Student: This site on the DUF1508 domain-containing protein mixes lysines and arginines with acidic groups, small polar residues and a few hydrophobic side chains. How does a binder suit such a varied surface of strands and loops?

The target sequence is: MLPIEEGINMAGKFEIYKDKKGEFRFRLKASNGQIILASEGYKTKQSCNNGITSVMKNAGSEKSFVTKETKTGSRFNMISRNKQVIGTSQTYKSKASRNNGIASVGRNAPGAKIDDTTA

The starting minibinder, 70 residues long, is: DEARENRIIAFLNELFVFGADPDMSPEEGRRKMRQLLAKAREVGFSREDVLERLEDIRYDDAIEWLREVQ

Co-folded model of the target and the binder:
């Protein structure tokens, strides 16, 4: 029988940390530990938490993702309803794996736990 | 070829993870940036290509280290 908080873990984890400038950042890890979305810096923890909430609310919507093709791969940004970038992805070898990455954000972000390493 | 493409993807993902590592001292950041620039050269990336990627994802600490190393 699985622990109460650790069923078959299809949800990921947000980690909040401080960068060298003292700004707050979050990263979303998939259940396998891979970082699948990383934020920019926020001046306050509240703004960082608002960014996390925005990811959770919008990760299931295709309109929240903007794809970018580079000379060596594919990646995506996640955007808020105001079209502000709230996170960026790693680089994927193909459009198919990039699309799987988008789907992974959709599976891992809702219900993800928040590990605030700054508290 | 496929091996080269894999090295390029690995480099770009090393760059992505580098900016998300909160435990790096300034000296360690500069050392790692020099290593990353050497790897960039091996895969055909210029300093400007690295800067563009760091700016796109807004890794301000890494951008500062890039400017500090030659």
């Amino acid at each position: 029988m699985l622990p109460i908080e650790e069923g078959i873990n299809m949800a990921g984890k947000f980690e909040i940390y401080k960068d060298k400038k003292g700004e707050f950042r979050f990263r979303l890890k998939a259940s396998n530990g891979q970082i699948i979305l990383a934020s920019e810096g926020y001046k306050t923890k509240q703004s960082c938490n608002n960014g996390i909430t925005s990811v959770m609310k919008n990760a299931g919507s295709e309109k929240s993702f903007v794809t970018k093709e580079t000379k060596t791969g594919s990646r995506f940004n996640m955007i808020s309803r105001n079209k502000q970038v709230i996170g960026t992805s790693q680089t994927y070898k193909s459009k198919a794996s990039r699309n799987n990455g988008i789907a992974s954000v959709g599976r891992n972000a809702p219900g993800a736990k928040i590990d605030d390493t700054t508290a | 070829d496929e091996a080269r493409e894999n090295r390029i993807i690995a480099f770009l993902n090393e760059l992505f993870v580098f900016g998300a590592d909160p435990d790096m001292s300034p000296e360690e950041g500069r050392r790692k940036m020099r290593q990353l620039l050497a790897k960039a050269r091996e895969v055909g990336f210029s300093r400007e290509d690295v800067l563009e990627r760091l700016e796109d994802i807004r890794y301000d600490d890494a951008i500062e280290w890039l400017r500090e190393v030659q």

Tutor: It has to fit the shape while giving partners to the polar groups it takes out of water. All structures and binding outcomes here are computed, not measured. Each round is compared with the parent, the best design so far, and its substitutions carry forward only if it ranks higher.

Student: Is R58->N a favourable change for binding the target?

Tutor: No, it is predicted to be unfavourable. The binder's loop residue R58 forms a salt bridge with target E40 and lies against it, while its backbone hydrogen-bonds to target R25. Asparagine is short and neutral, so it probably cannot replace that pairing, though the variant has no reliable modelled placement to inspect.

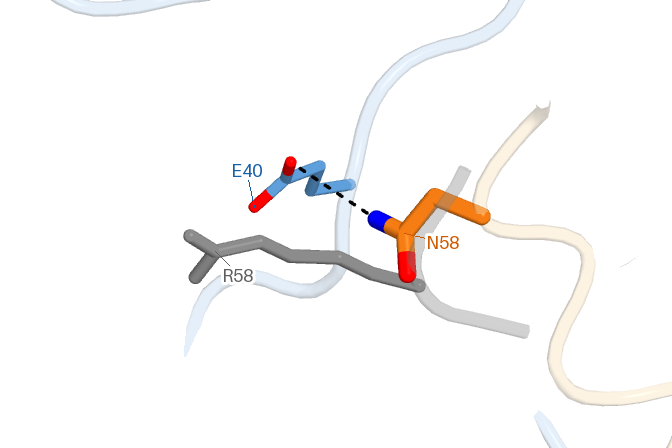
R58->N beside target E40, with the old side chain gray, the new one orange and target residues blue. Throughout, dashed lines are the polar contacts of just the one model drawn; only those that persist from model to model count as bonds in the text.

Student: Is the variant with I8->V and L12->I going to bind worse?

Tutor: Yes, worse in the prediction. On the binder's first helix, I8 rests on target T72 and L12 on target T91. Shortening one and moving the other's branch point may spoil that fit, but the new complex is uncertain and neither substitution can be blamed alone.

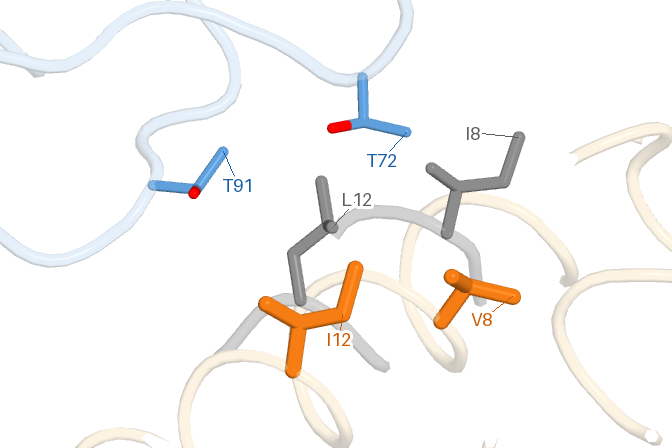
I8->V and L12->I with target T72 and T91.

Student: Characterise the effect of I57->L on binding.

Tutor: Neutral: predicted binding is about the same, so the parent stays. I57, in the binder's third helix, packs against target T88, whereas leucine only grazes target R25 and T88. The position seems to tolerate either shape.

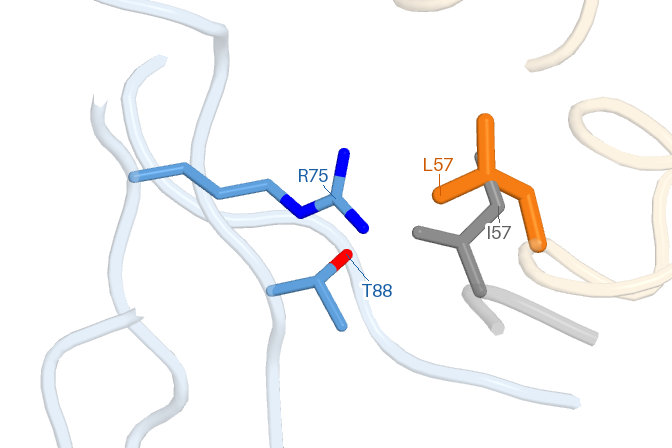
I57->L with target R75 and T88.

Student: How would D23->A with F45->L change the interaction?

Tutor: They are predicted to strengthen it, and this becomes the parent. Binder D23 has no steady contact, while alanine brushes target K18. Leucine gives up F45's faint contact with target T72, and binder E64 gains a salt bridge to target K20. These modest shifts don't reveal which substitution helps.

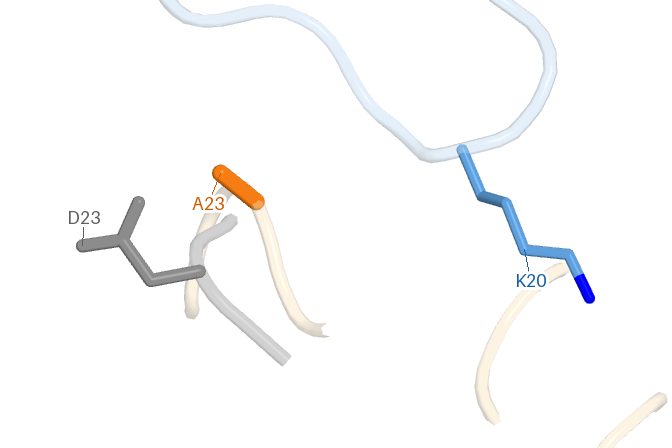
D23->A with target K20.

Student: Would N6->E with D56->K be a gain or a loss?

Tutor: A large predicted loss. Binder D56 pairs with target K68 and R75; lysine removes those salt bridges and puts a positive charge beside R75. Binder R53 also stops packing there, and E6 loses N6's light touch on target K93. Charge reversal is the likelier cause, though it isn't isolated.

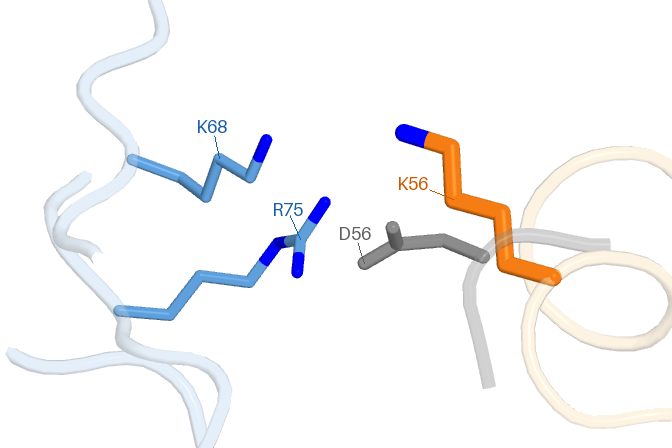
D56->K with target K68 and R75.

Student: Is I9->Y together with F16->M favourable?

Tutor: No, the prediction is strongly unfavourable. Binder I9 lies against target T91 and K93, and F16 covers target I35, A38, S89 and Q90. Tyrosine may crowd the first spot, and methionine lacks a flat ring for the second. Without a dependable model of the variant, both ideas remain guesses.

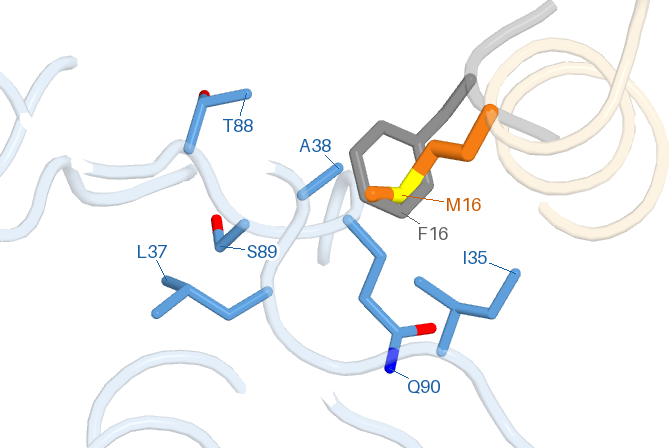
F16->M among target I35, A38, S89 and Q90.

Student: Is the P26->Q variant going to bind worse?

Tutor: No, it is expected to bind better, and it becomes the parent. Either residue, in the binder's second helix, only skims target K20. However, the backbone of binder M24 gains a hydrogen bond to that lysine as binder E64 loses its salt bridge to it. Removing proline may let the neighbouring loop settle differently.

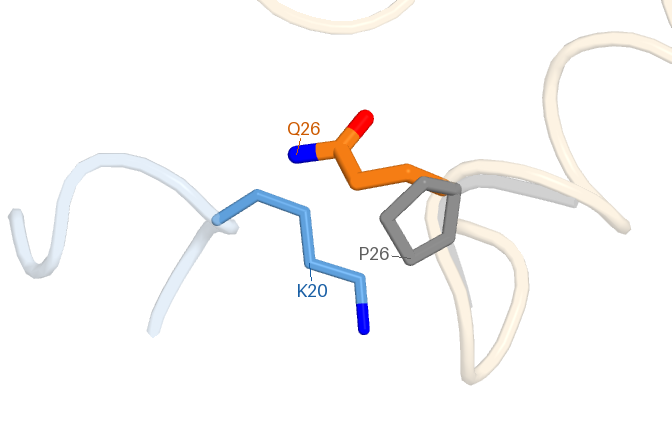
P26->Q with target K20.

Student: Characterise the effect of I9->V with A23->R.

Tutor: Unfavourable: modelled binding suffers badly. Valine keeps I9's contact with target K93 but loses target T91, and binder I8 comes away from target T72. Arginine, like alanine, just brushes target K20. Looser packing along the first helix is a plausible cause, though the arginine may contribute.

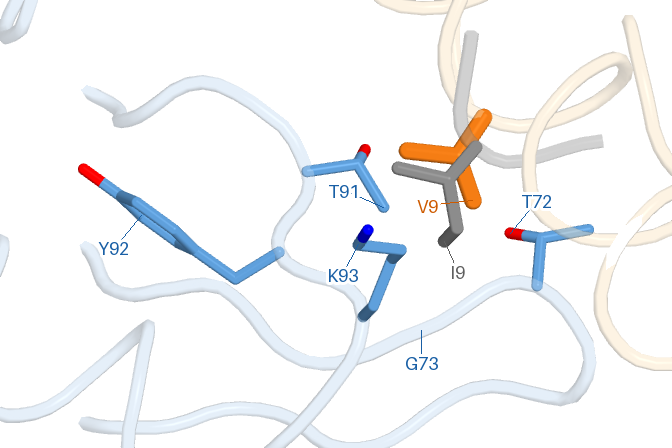
I9->V with target T72, T91 and K93.

Student: How would M24->Q with R58->V change the interaction?

Tutor: They would weaken it greatly, by the prediction. Both backbone hydrogen bonds survive, from binder position 24 to target K20 and from 58 to target R25. What disappears is arginine's packing and salt bridge with target E40. Alongside R58->N, this suggests that the long, positive side chain matters.

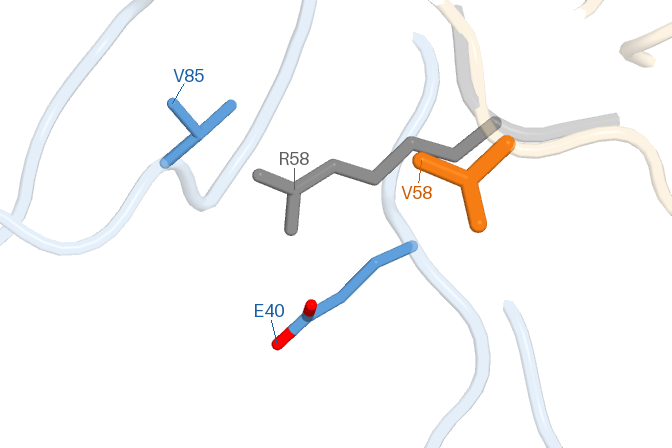
R58->V with target E40 and V85.

Student: Would L12->Q be a gain or a loss?

Tutor: A predicted loss. Glutamine still sits against target T72 and T91, as leucine does, and even adds a hydrogen bond to T72, so the contacts don't explain it. Perhaps stripping water from the amide costs more than that bond returns.

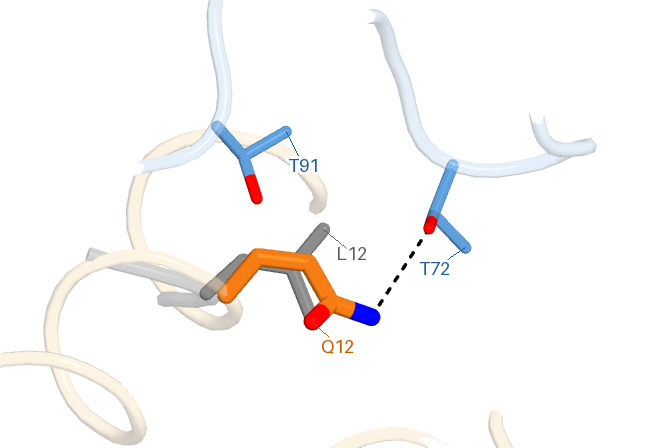
L12->Q with target T72 and T91.

Student: Is F16->M favourable on its own?

Tutor: No, it is computed to be very unfavourable. Methionine retains target A38, S89 and Q90 but loses I35. Binder A20 also loses its backbone hydrogen bond to target R27. New packing, of binder A20 on target Y17 and binder Y59 on target R25, doesn't compensate. The broad, rigid ring probably spans this patch better than a flexible chain.

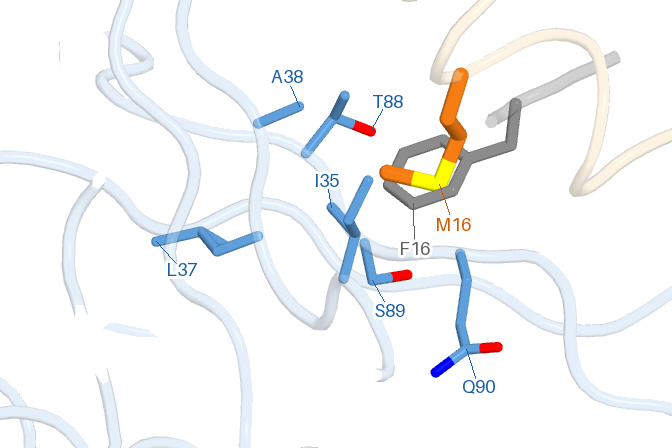
F16->M with target I35, A38, S89 and Q90.

Student: Is the M24->P variant going to bind worse?

Tutor: Yes, far worse in the prediction. Binder M24 hydrogen-bonds to target K20 through its backbone. Proline restricts backbone angles and has no amide hydrogen, so it may distort the loop, but the variant cannot be placed on the target with confidence.

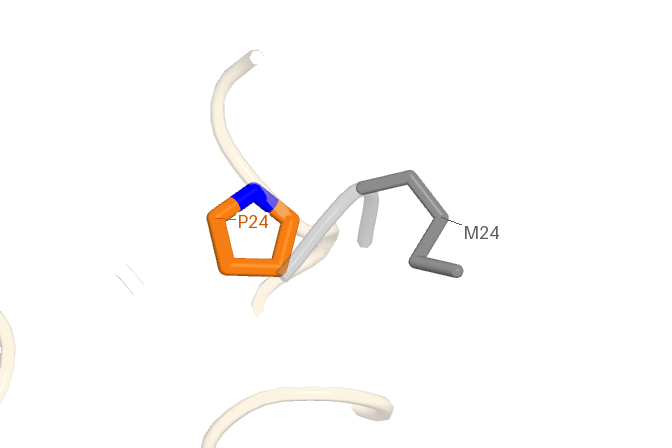
M24->P, with the old binder laid onto the new pose.

Student: Characterise the effect of N13->Y with Y59->I.

Tutor: Unfavourable: expected binding falls sharply. Binder N13 nestles against target T91 and hydrogen-bonds to its backbone, while Y59 only grazes target R25 and A38. A bulky ring probably cannot reproduce the small amide's geometry. Still, the substitutions come together, and the resulting structure is too uncertain to confirm that.

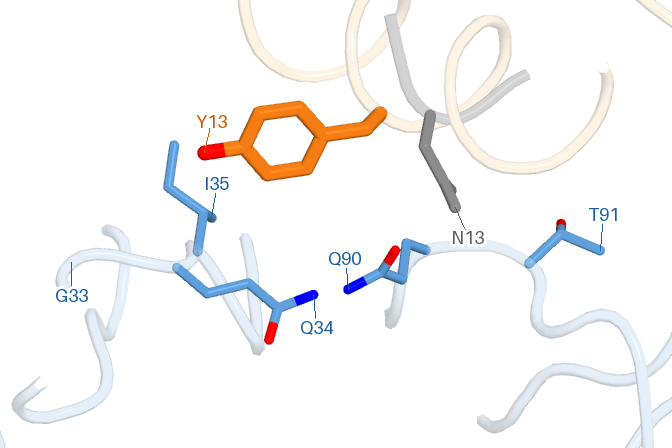
N13->Y with target I35, Q90 and T91.

Student: How would I57->L with W65->Y change the interaction?

Tutor: They are predicted to strengthen it, and both enter the parent. The light contacts of binder position 57 shift from target S39 and T88 to T88 and S89. Tyrosine, in the fourth helix, leans on target K20 just as tryptophan does. The earlier neutral I57->L hints that tyrosine helps, but that round has a different parent, and the contacts show no clear reason.

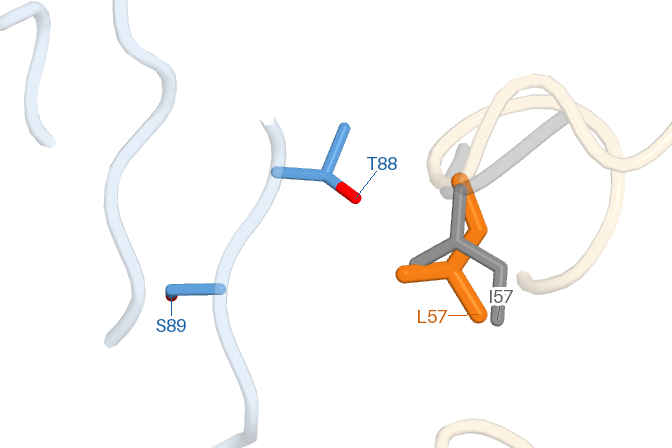
I57->L with target T88 and S89.

Student: Would R53->D be a gain or a loss?

Tutor: A large loss in predicted binding. Despite their like charges, binder R53 packs against target R75, and it hydrogen-bonds to target T91 and the backbone of S89. Aspartate trades all this for a salt bridge to R75. Binder D49 gains a bridge to target K71 and binder L57 packs more closely, but binder I9 and N13 lose their packing on target T91. Arginine's reach and hydrogen bonds seem to outweigh simple charge matching.

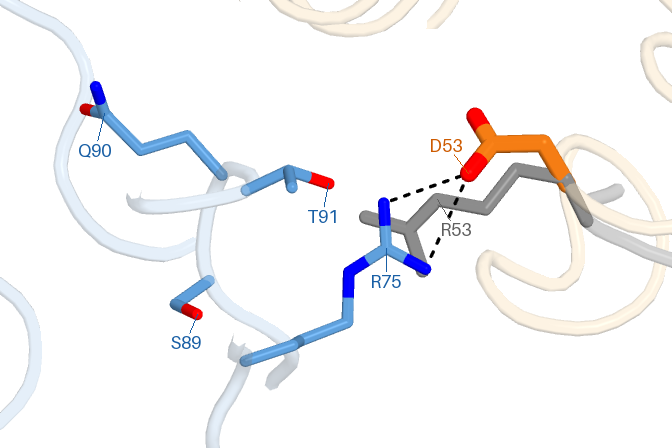
R53->D with target R75, S89, Q90 and T91.

Student: Is D21->Q a favourable change?

Tutor: Yes, favourable by the prediction, and it is carried forward. This binder loop position makes only glancing contacts, with target Y17, K20 and R27 before and Y17, R27 and I35 after. Nearby, binder A23 now packs against target K20 and binder Q26 hydrogen-bonds to it, so the benefit may be indirect.

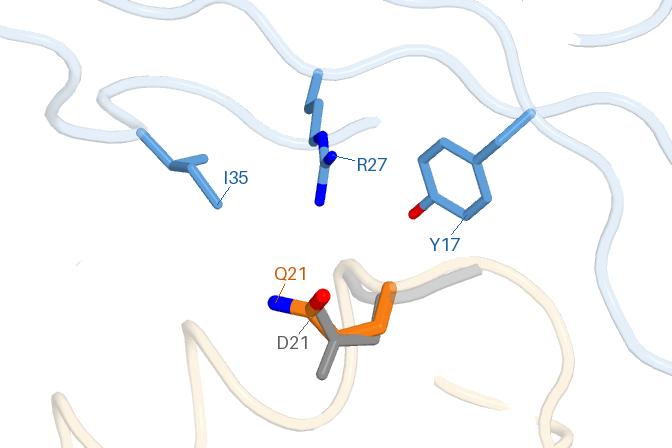
D21->Q with target Y17, R27 and I35.

Student: Is the variant with Y59->F and D60->E going to bind worse?

Tutor: No, it is expected to bind about equally, so the parent stays. Phenylalanine firms up a faint contact with target A38. Glutamate keeps the salt bridges to target K21 and R25, but loses packing on K21 and sits near acidic target D19 as well as E23. Contacts also shift around binder R53, L57 and R58, and the gains and losses may cancel.

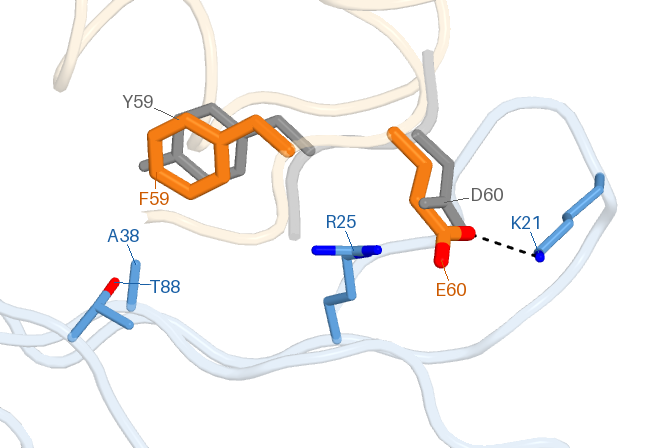
Y59->F and D60->E with target K21, R25, A38 and T88.

Student: Characterise the effect of Q21->W with A23->E.

Tutor: Unfavourable: predicted binding suffers. Binder A23 tucks against target D19 and K20 and shares a backbone-to-backbone hydrogen bond with target K18. Glutamate keeps none of this, and tryptophan merely brushes target R27. Binder Q26 loses its hydrogen bond to target K20, though binder M24 regains one. A larger, acidic residue may fit poorly beside target D19, but the tryptophan could share the blame.

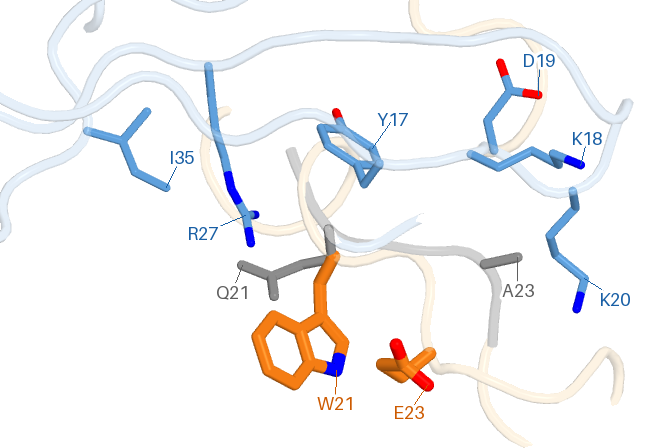
Q21->W and A23->E with target Y17, K18, D19, K20, R27 and I35.

Student: Which design ranks highest overall?

Tutor: The one carrying D21->Q, D23->A, P26->Q, F45->L, I57->L and W65->Y. Its predicted binding is far better than the starting design's, and its interface is modelled with confidence.

Its sequence is: DEARENRIIAFLNELFVFGAQPAMSQEEGRRKMRQLLAKAREVGLSREDVLERLEDLRYDDAIEYLREVQ

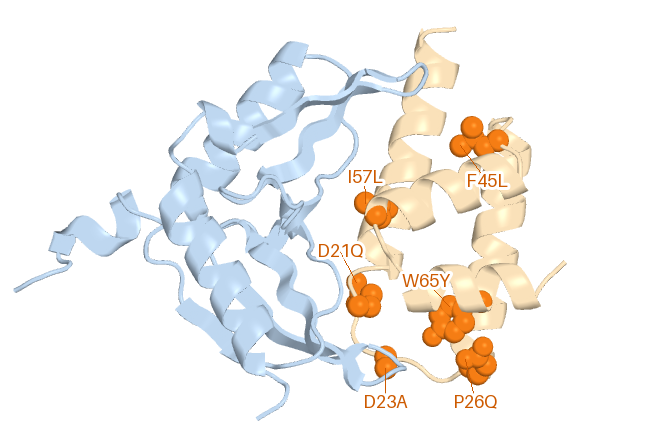
The whole final complex, with the target pale blue, the binder pale orange and side chains that differ from the start as orange spheres.

Student: What does this target want from a binder?

Tutor: The predictions favour a closely fitting first helix. That means an aromatic F16 over target I35, A38, S89 and Q90, full-sized aliphatic I8, I9 and L12 along target T72, T91 and K93, and the small amide of N13 at the backbone of target T91.

They also favour well-placed charges: binder R58 for target E40, D56 for target R75, and D60 for target K21 and R25, with a long R53 reaching the backbone of target S89. Around target K20, they prefer a small A23, a polar Q26 and an aromatic Y65 on the binder, with a neutral Q21 in the adjoining loop.

They argue against trimming the first helix's hydrophobic side chains or making them polar, putting proline at binder position 24, or shortening binder R53 or R58. Bulk at binder position 13 or 23 and a positive charge at 56 also look risky, though that evidence comes from paired substitutions. An added hydrogen bond or salt bridge does not by itself mean better predicted binding.